Biochemist: How does a nanobody grip a surface that mixes greasy side chains, charges and loop backbone? Each needs a different partner, and burying a polar group without one is costly. The target is an ABM domain-containing protein from Nitrospina.

Target sequence: MVTVGMNYKVINGKEETFENAFNNVLKVMAEMDGHTKTALYKDVNDPQQYLIVSDWNSEEAYNAFLNSDKFAGVVNWGKENILAGRPSHTVYRQ

Starting nanobody: QVQLVESGGGLVQAGGSLRLSCAASGSGFSSLAIGWYRQAPGKQRDFLAVILAGGGIGYADSVKGRFTISRDNAKNTAYLQMNSLKVEDTAVYYCAAGDAMSFYIDYWGQGTQVTVSS

Structure prediction before any mutation:
């Protein structure tokens, strides 16, 4: 089992755009073998700060998702300028 | 760290074809997603295509069926084959690289001009 945490800082006023873009990614994750749960969290004291926590049965399942045509089709890579800087992440393995 | 250099741009008549190359220097190319973008004067930069490190491919609807993205990890190079070019395809074309899950682009090329004449 692996858990991936990804921290995002969103440009002020782009919060809804970020949330909508990520919901499209969540729909793809729900269809992937080995996906357990993914949730998007917002800092109650900083509305521009988000954390995504994604649980997978294995690192192989997570990597298969990251390399899929389904993910490639929904990734919002620079389509709109919505991030205030480079995100950070941590992978937890059990 | 990675540097990206585009090549293969130029002048082409409508209906013609061009192949753009994105040569990467530095380490880690095989672990990066590679994307192509374009920007016409006075317009926002448009996404065209992405190829993920493991080979997953996505296209913008405006170029699907006309453009093909590919990569050769042994040569540290990605390609954009552009067929059936239209005057509306005139733009500066940029190659980009990064971690797809981050939604952030870490590296941009300098761009190559493509001009499609009628």
């Amino acid at each position: 089992m692996v858990t991936v945490g990804m921290n995002y800082k969103v440009i002020n006023g782009k919060e809804e755009t970020f949330e909508n873009a990520f919901n499209n990614v969540l729909k793809v994750m729900a269809e992937m073998d080995g996906h357990t749960k993914t949730a998007l969290y917002k800092d109650v004291n900083d509305p521009q700060q988000y954390l995504i926590v994604s649980d997978w049965n294995s690192e192989e399942a997570y990597n298969a998702f990251l390399n899929s045509d389904k993910f490639a089709g929904v990734v919002n890579w620079g389509k709109e300028n919505i991030l205030a800087g480079r995100p950070s992440h941590t992978v937890y393995r059990q | 760290q990675v540097q990206l250099v585009e090549s293969g741009g130029g002048l082409v008549q409508a209906g013609g074809s061009l192949r753009l190359s994105c040569a990467a220097s530095g380490s880690g190319f095989s672990s990066l997603a590679i994307g192509w973008y374009r920007q016409a004067p006075g317009k926002q930069r448009d996404f065209l295509a992405v190829i993920l490190a493991g080979g997953g491919i996505g296209y913008a609807d405006s170029v699907k069926g006309r453009f093909t993205i590919s990569r050769d990890n042994a040569k540290n190079t990605a390609y954009l084959q552009m067929n059936s070019l239209k005057v509306e395809d005139t733009a500066v074309y940029y190659c980009a690289a990064g971690d797809a899950m981050s939604f952030y682009i870490d590296y941009w090329g300098q761009g190559t001009q493509v001009t499609v004449s009628s």

Structural biologist: Every structure and binding effect here is computed; no binder has been made or assayed. Numbering is sequential along each chain, without antibody conventions. The nanobody's A33, Y37, V50 and I105 gather around the target's loop residue W77. CDR2 meets the target's helical N67, D69 and A72, while CDR3 reaches M6, R86 and P87.

Biochemist: Each trial mutates the parent sequence, the best nanobody so far. What do I34P in CDR1 and I57F in CDR2 do?

Structural biologist: They come out behind in the prediction, with no reliable binding pose. I34 only grazed the target's W77, and I57's backbone bonded to its D69. Proline removes a backbone NH and may distort CDR1, though either mutation could be responsible.

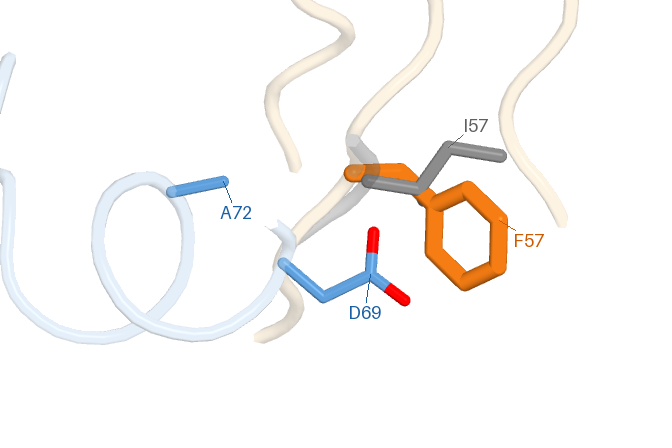
I57F near the target's D69 and A72, with the old side chain gray, the new one orange and target residues blue. In every panel, a dashed line is a polar contact in that particular model; the description keeps to bonds found in a majority of the models.

Biochemist: And G56A in CDR2 with G98R in CDR3?

Structural biologist: A weaker binder is expected, and its placement is uncertain. G56 bonded backbone to backbone with the target's N67, perhaps in a shape that favors glycine. Arginine adds bulk and charge where G98 brushed the target's W77.

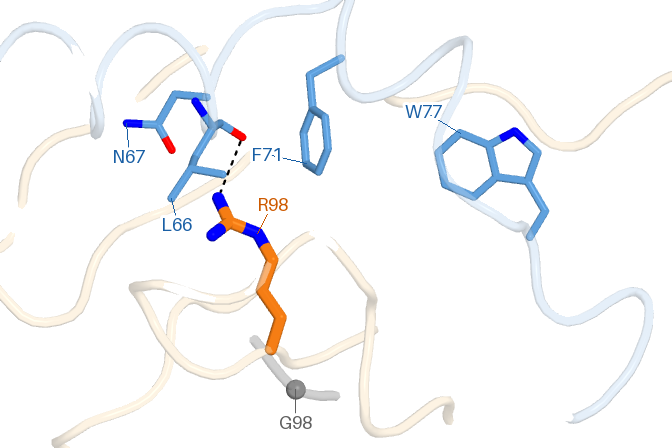
G98R with the target's L66, N67, F71 and W77.

Biochemist: What about A97F, Y104D and D106W, all in CDR3?

Structural biologist: The modelled interface deteriorates, leaving no dependable pose. A97 scarcely met the target, but Y104 lay against its L83 and G85 through P87, and D106 formed a salt bridge with R86. Removing both ring and bridge plausibly hurts.

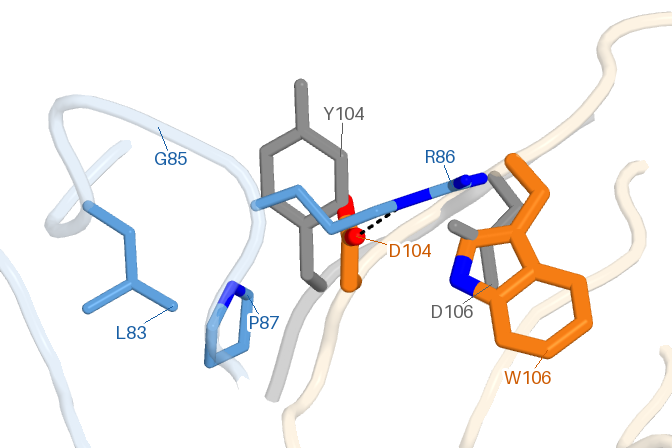
Y104D and D106W beside the target's L83, G85, R86 and P87.

Biochemist: L52Y in CDR2 with G98L?

Structural biologist: That pair falls far behind in the prediction and does not dock convincingly. L52 rested on the target's N67 and A72. Both replacements are larger, so crowding is possible.

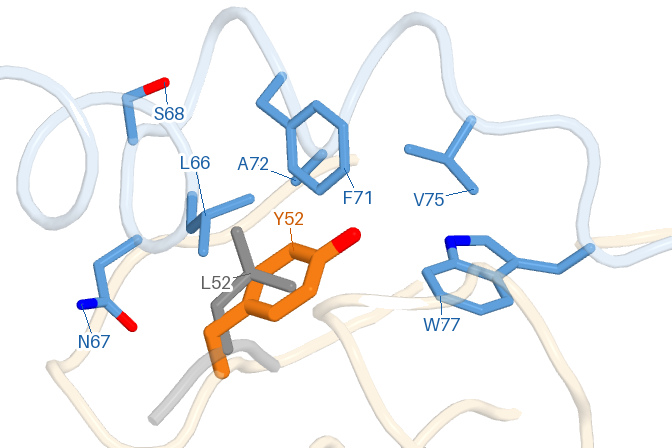
L52Y among the target's N67, F71, A72 and W77.

Biochemist: How do A96Y and D99M fare, early in CDR3?

Structural biologist: Predicted binding is about unchanged, and the parent sequence stays. Y96 leans on the target's W77 and G78, which alanine hardly reached, while position 99 remains peripheral. But the binder's Y37 and V50 lose their hold on W77, and F103 leaves V75, perhaps cancelling the gain.

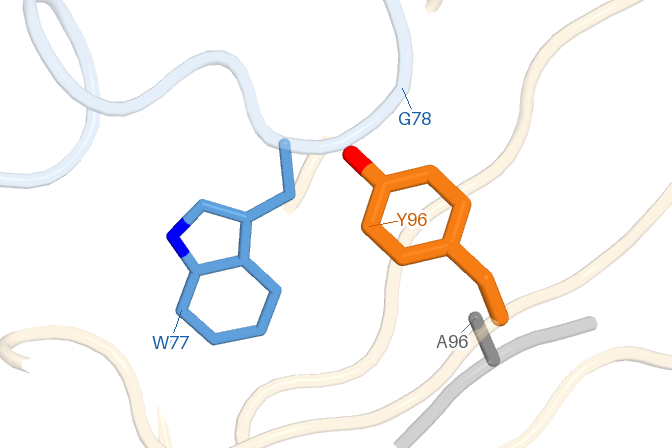
A96Y next to the target's W77 and G78.

Biochemist: Suppose two asparagines go in, G56N and Y104N.

Structural biologist: The variant is expected to bind more weakly, and no clear pose emerges. Asparagine may disturb G56's backbone pairing with the target's N67, and it offers the loop around R86 much less surface than tyrosine.

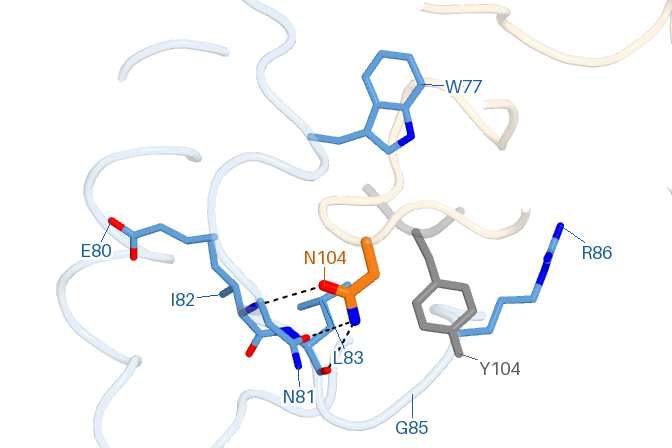
Y104N with the target's W77, L83, G85 and R86.

Biochemist: V50S and I57H, both in CDR2?

Structural biologist: They come out behind in the prediction, without a settled position. V50 covered the target's A72 and W77, nonpolar neighbors that probably suit serine poorly. Histidine's share of the loss is unknown.

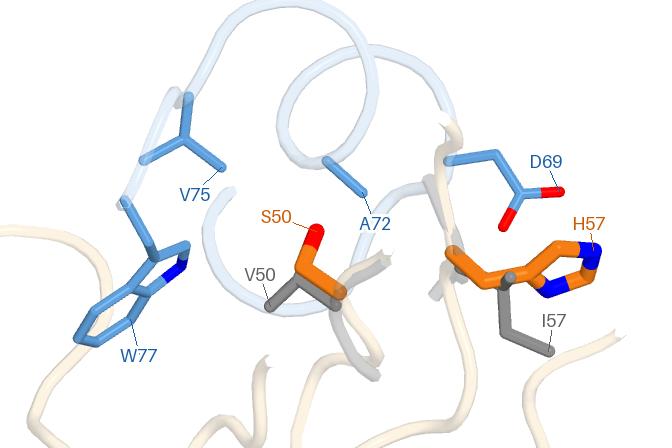
V50S and I57H near the target's D69, A72 and W77.

Biochemist: What happens with G56R and G98M?

Structural biologist: A much weaker binder is expected, with no trustworthy pose. Arginine replaces the glycine paired with the target's N67, and methionine enlarges the one beside W77. This trial cannot separate their effects.

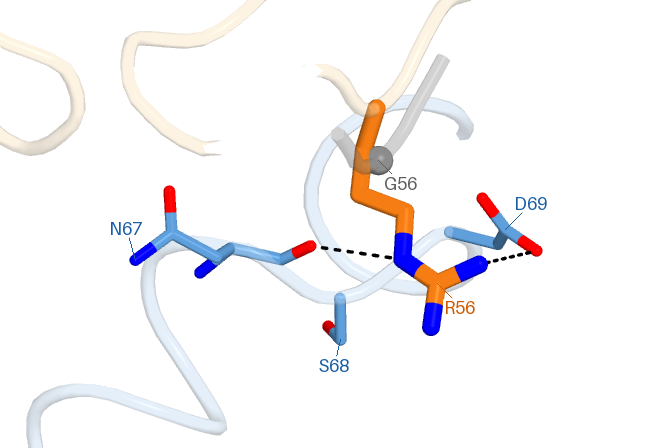
G56R alongside the target's N67, S68 and D69.

Biochemist: And V50L, G56L and, in CDR3, M101K?

Structural biologist: The modelled interface deteriorates badly, and docking is unresolved. M101 nestled against the target's M6, L66 and F71, where lysine's charge could be costly to bury. The leucines also add bulk at two CDR2 contact points.

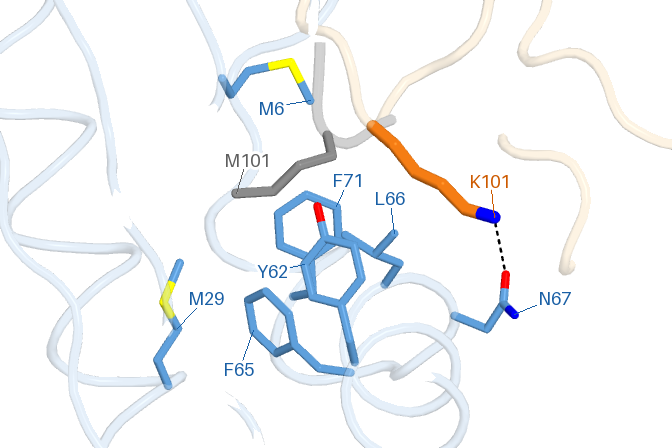
M101K amid the target's M6, Y62, L66 and F71.

Biochemist: What about G98M with F103G, within CDR3?

Structural biologist: This comes out ahead in the prediction and becomes the parent sequence. M98 now presses its flexible, nonpolar side chain against the target's W77. The binder's L52 also reaches W77, and D99 gains a salt bridge to R86.

There are losses: F103's contacts with the target's Y8, F18, V25 and V75, M101's backbone bond to Y8, and I105's contact with W77. Glycine may let CDR3 resettle around methionine, but neither mutation is isolated.

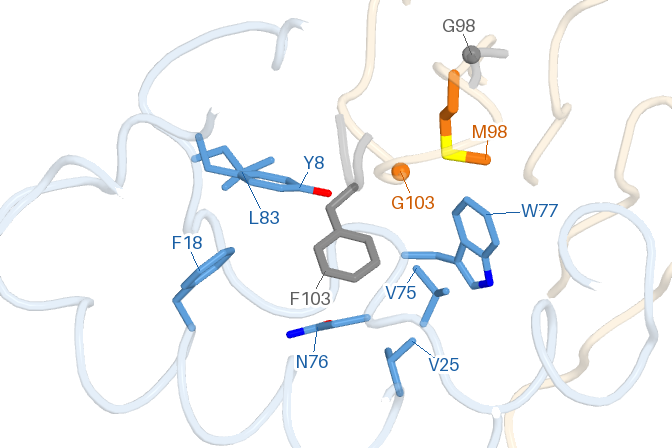
F103G and G98M with the target's Y8, F18, V25, V75 and W77.

Biochemist: From there, V50K and D99L?

Structural biologist: They land far behind in the prediction, with no credible pose. Lysine puts charge where valine touched the target's W77, and leucine cannot keep D99's salt bridge to R86.

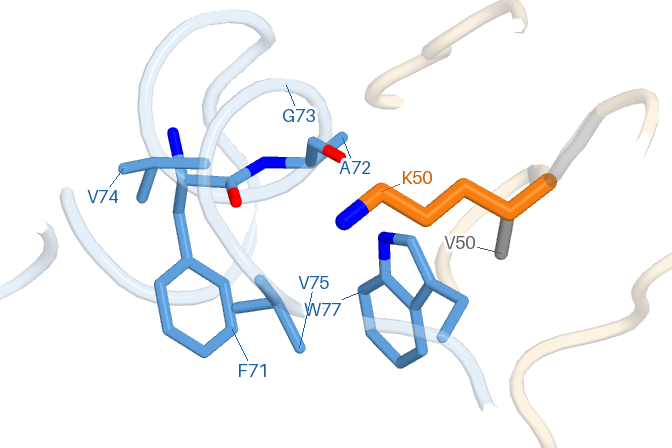
V50K, laid onto the parent sequence's pose, near the target's A72 and W77.

Biochemist: V50I together with G56N?

Structural biologist: Much weaker binding is expected, and the pose is again doubtful. Isoleucine adds just one carbon beside the target's W77. I suspect G56N, since every variant replacing that glycine fares worse in the prediction, though always with other mutations.

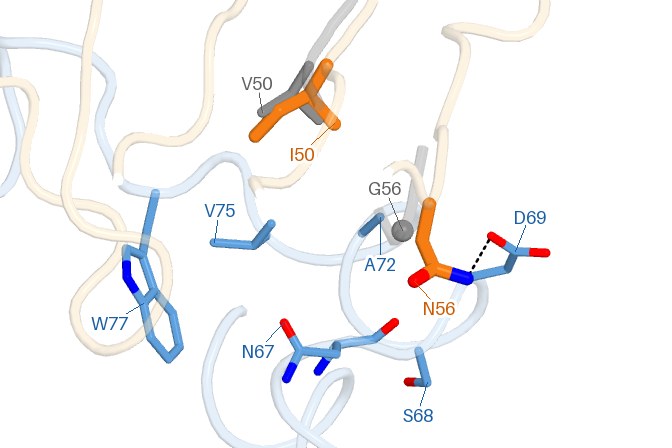
G56N and V50I by the target's N67, D69, A72 and W77.

Biochemist: How about A33W in CDR1 and I57N?

Structural biologist: The modelled interface improves, and both enter the parent sequence. Alanine touched only the target's W77; tryptophan spans L66, F71 and W77, apparently filling a hydrophobic space. N57 keeps the backbone bond to D69, which needs no particular side chain. The binder's V50 gains A72 and S102 gains M6, while M101 loses L66 and Y104 loses L83. Tryptophan is the tempting explanation, but it is not tried alone.

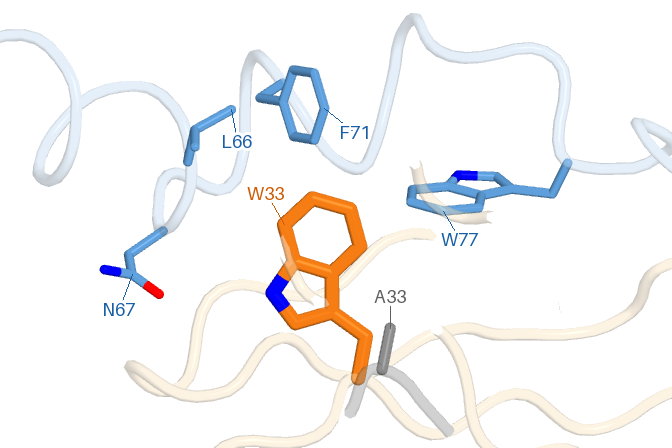
A33W with the target's L66, N67, F71 and W77.

Biochemist: And L32Y in CDR1 with D99E?

Structural biologist: A far weaker binder is expected. Neither residue at 32 holds a steady target contact, and E99 keeps the salt bridge to the target's R86. Y104 regains L83, but W33 loses L66, V50 loses A72 and S102 loses M6. These shifts hardly explain so large a drop.

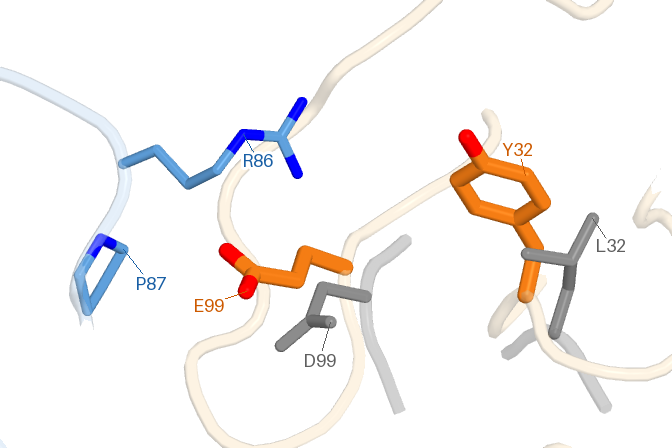
D99E and L32Y, with the target's R86 and P87.

Biochemist: What of V50T, L52E and Y104F?

Structural biologist: The modelled interface deteriorates sharply, with no convincing pose. V50 and L52 both covered the target's A72 and W77, so added polarity there is suspect. Phenylalanine keeps the ring that lay along G85 through P87, but lacks the hydroxyl.

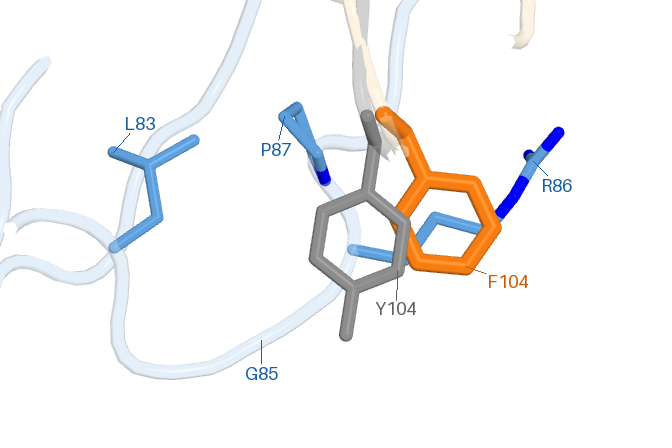
Y104F, laid onto the parent sequence's pose, beside the target's G85, R86 and P87.

Biochemist: L52I and G58L in CDR2, plus S102G in CDR3?

Structural biologist: They come out far behind in the prediction, and docking is uncertain. Isoleucine branches earlier than leucine, possibly spoiling the fit against the target's N67, A72 and W77. L58 adds bulk near A72 and G73, and G102 removes a side chain that met M6 and P87.

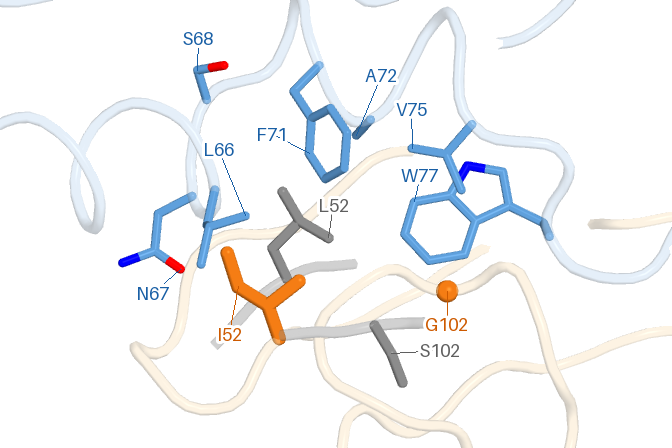
L52I and S102G, with the target's N67, A72 and W77.

Biochemist: What if L32Y and D99E come with D106E?

Structural biologist: Together they are expected to make a stronger binder, and all three join the parent sequence. Y32 still has no steady target contact. E99 and E106 both form salt bridges with the target's R86, and side-chain packing against that arginine passes from position 99 to 106. The binder's L52 gains F71, while M101 trades M6 for L66.

Only D106E separates this from the earlier L32Y and D99E trial, so it makes the difference in this background. Perhaps its extra methylene lets both acids approach R86 comfortably.

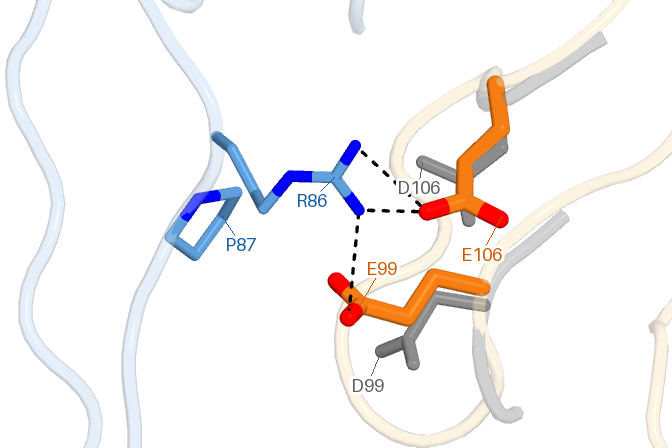
D99E and D106E around the target's R86 and P87.

Biochemist: And G54E in CDR2 with S102D?

Structural biologist: The pair is far behind in the prediction, lacking a reliable pose. G54's backbone bonded to the target's N67, and glutamate may disturb that turn. Aspartate brings charge to where serine met the nonpolar M6 and P87.

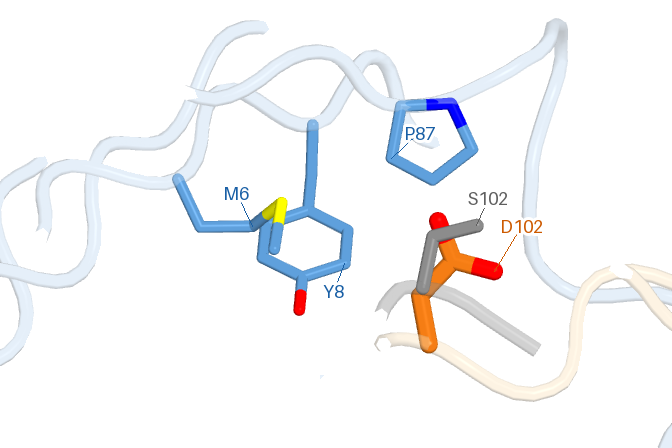
S102D near the target's M6, Y8 and P87.

Biochemist: Which design is best overall?

Structural biologist: The one carrying L32Y, A33W, I57N, G98M, D99E, F103G and D106E. It is expected to be a much stronger binder than the start, and its interface is modelled with confidence.

Final nanobody: QVQLVESGGGLVQAGGSLRLSCAASGSGFSSYWIGWYRQAPGKQRDFLAVILAGGGNGYADSVKGRFTISRDNAKNTAYLQMNSLKVEDTAVYYCAAMEAMSGYIEYWGQGTQVTVSS

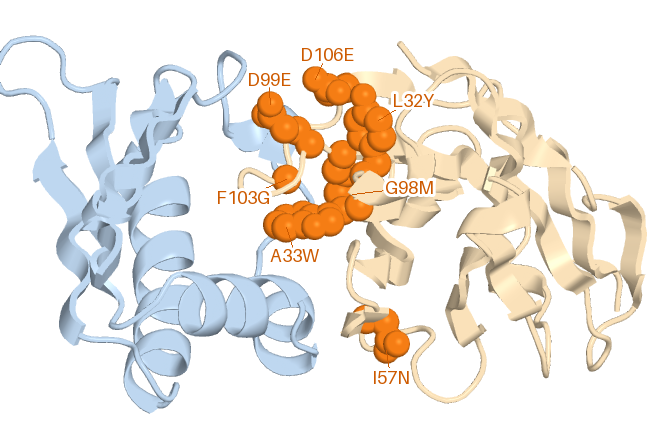
The final complex, with the target pale blue, the binder pale orange and side chains that differ from the start as orange spheres.

Biochemist: So what does this target want from a binder?

Structural biologist: The predictions favor a hydrophobic surround for the target's W77, supplied by the binder's W33, F47, V50, L52 and M98, with Y37 bonding to its backbone. W33 and L52 also cover the target's F71, and M101 lies against Y62, L66 and H89. CDR2 contributes backbone bonds, from G54 and G56 to N67 and from N57 to D69. The target's R86 is best served by glutamates at both 99 and 106, with Y104 alongside and a small, neutral S102 against M6 and P87.

The predictions disfavor variants that replace G54 or G56, reshape V50 or L52, give up Y104, or put charge at 50, 52, 101 or 102. Those warnings rest on combined mutations, so each position's share remains uncertain.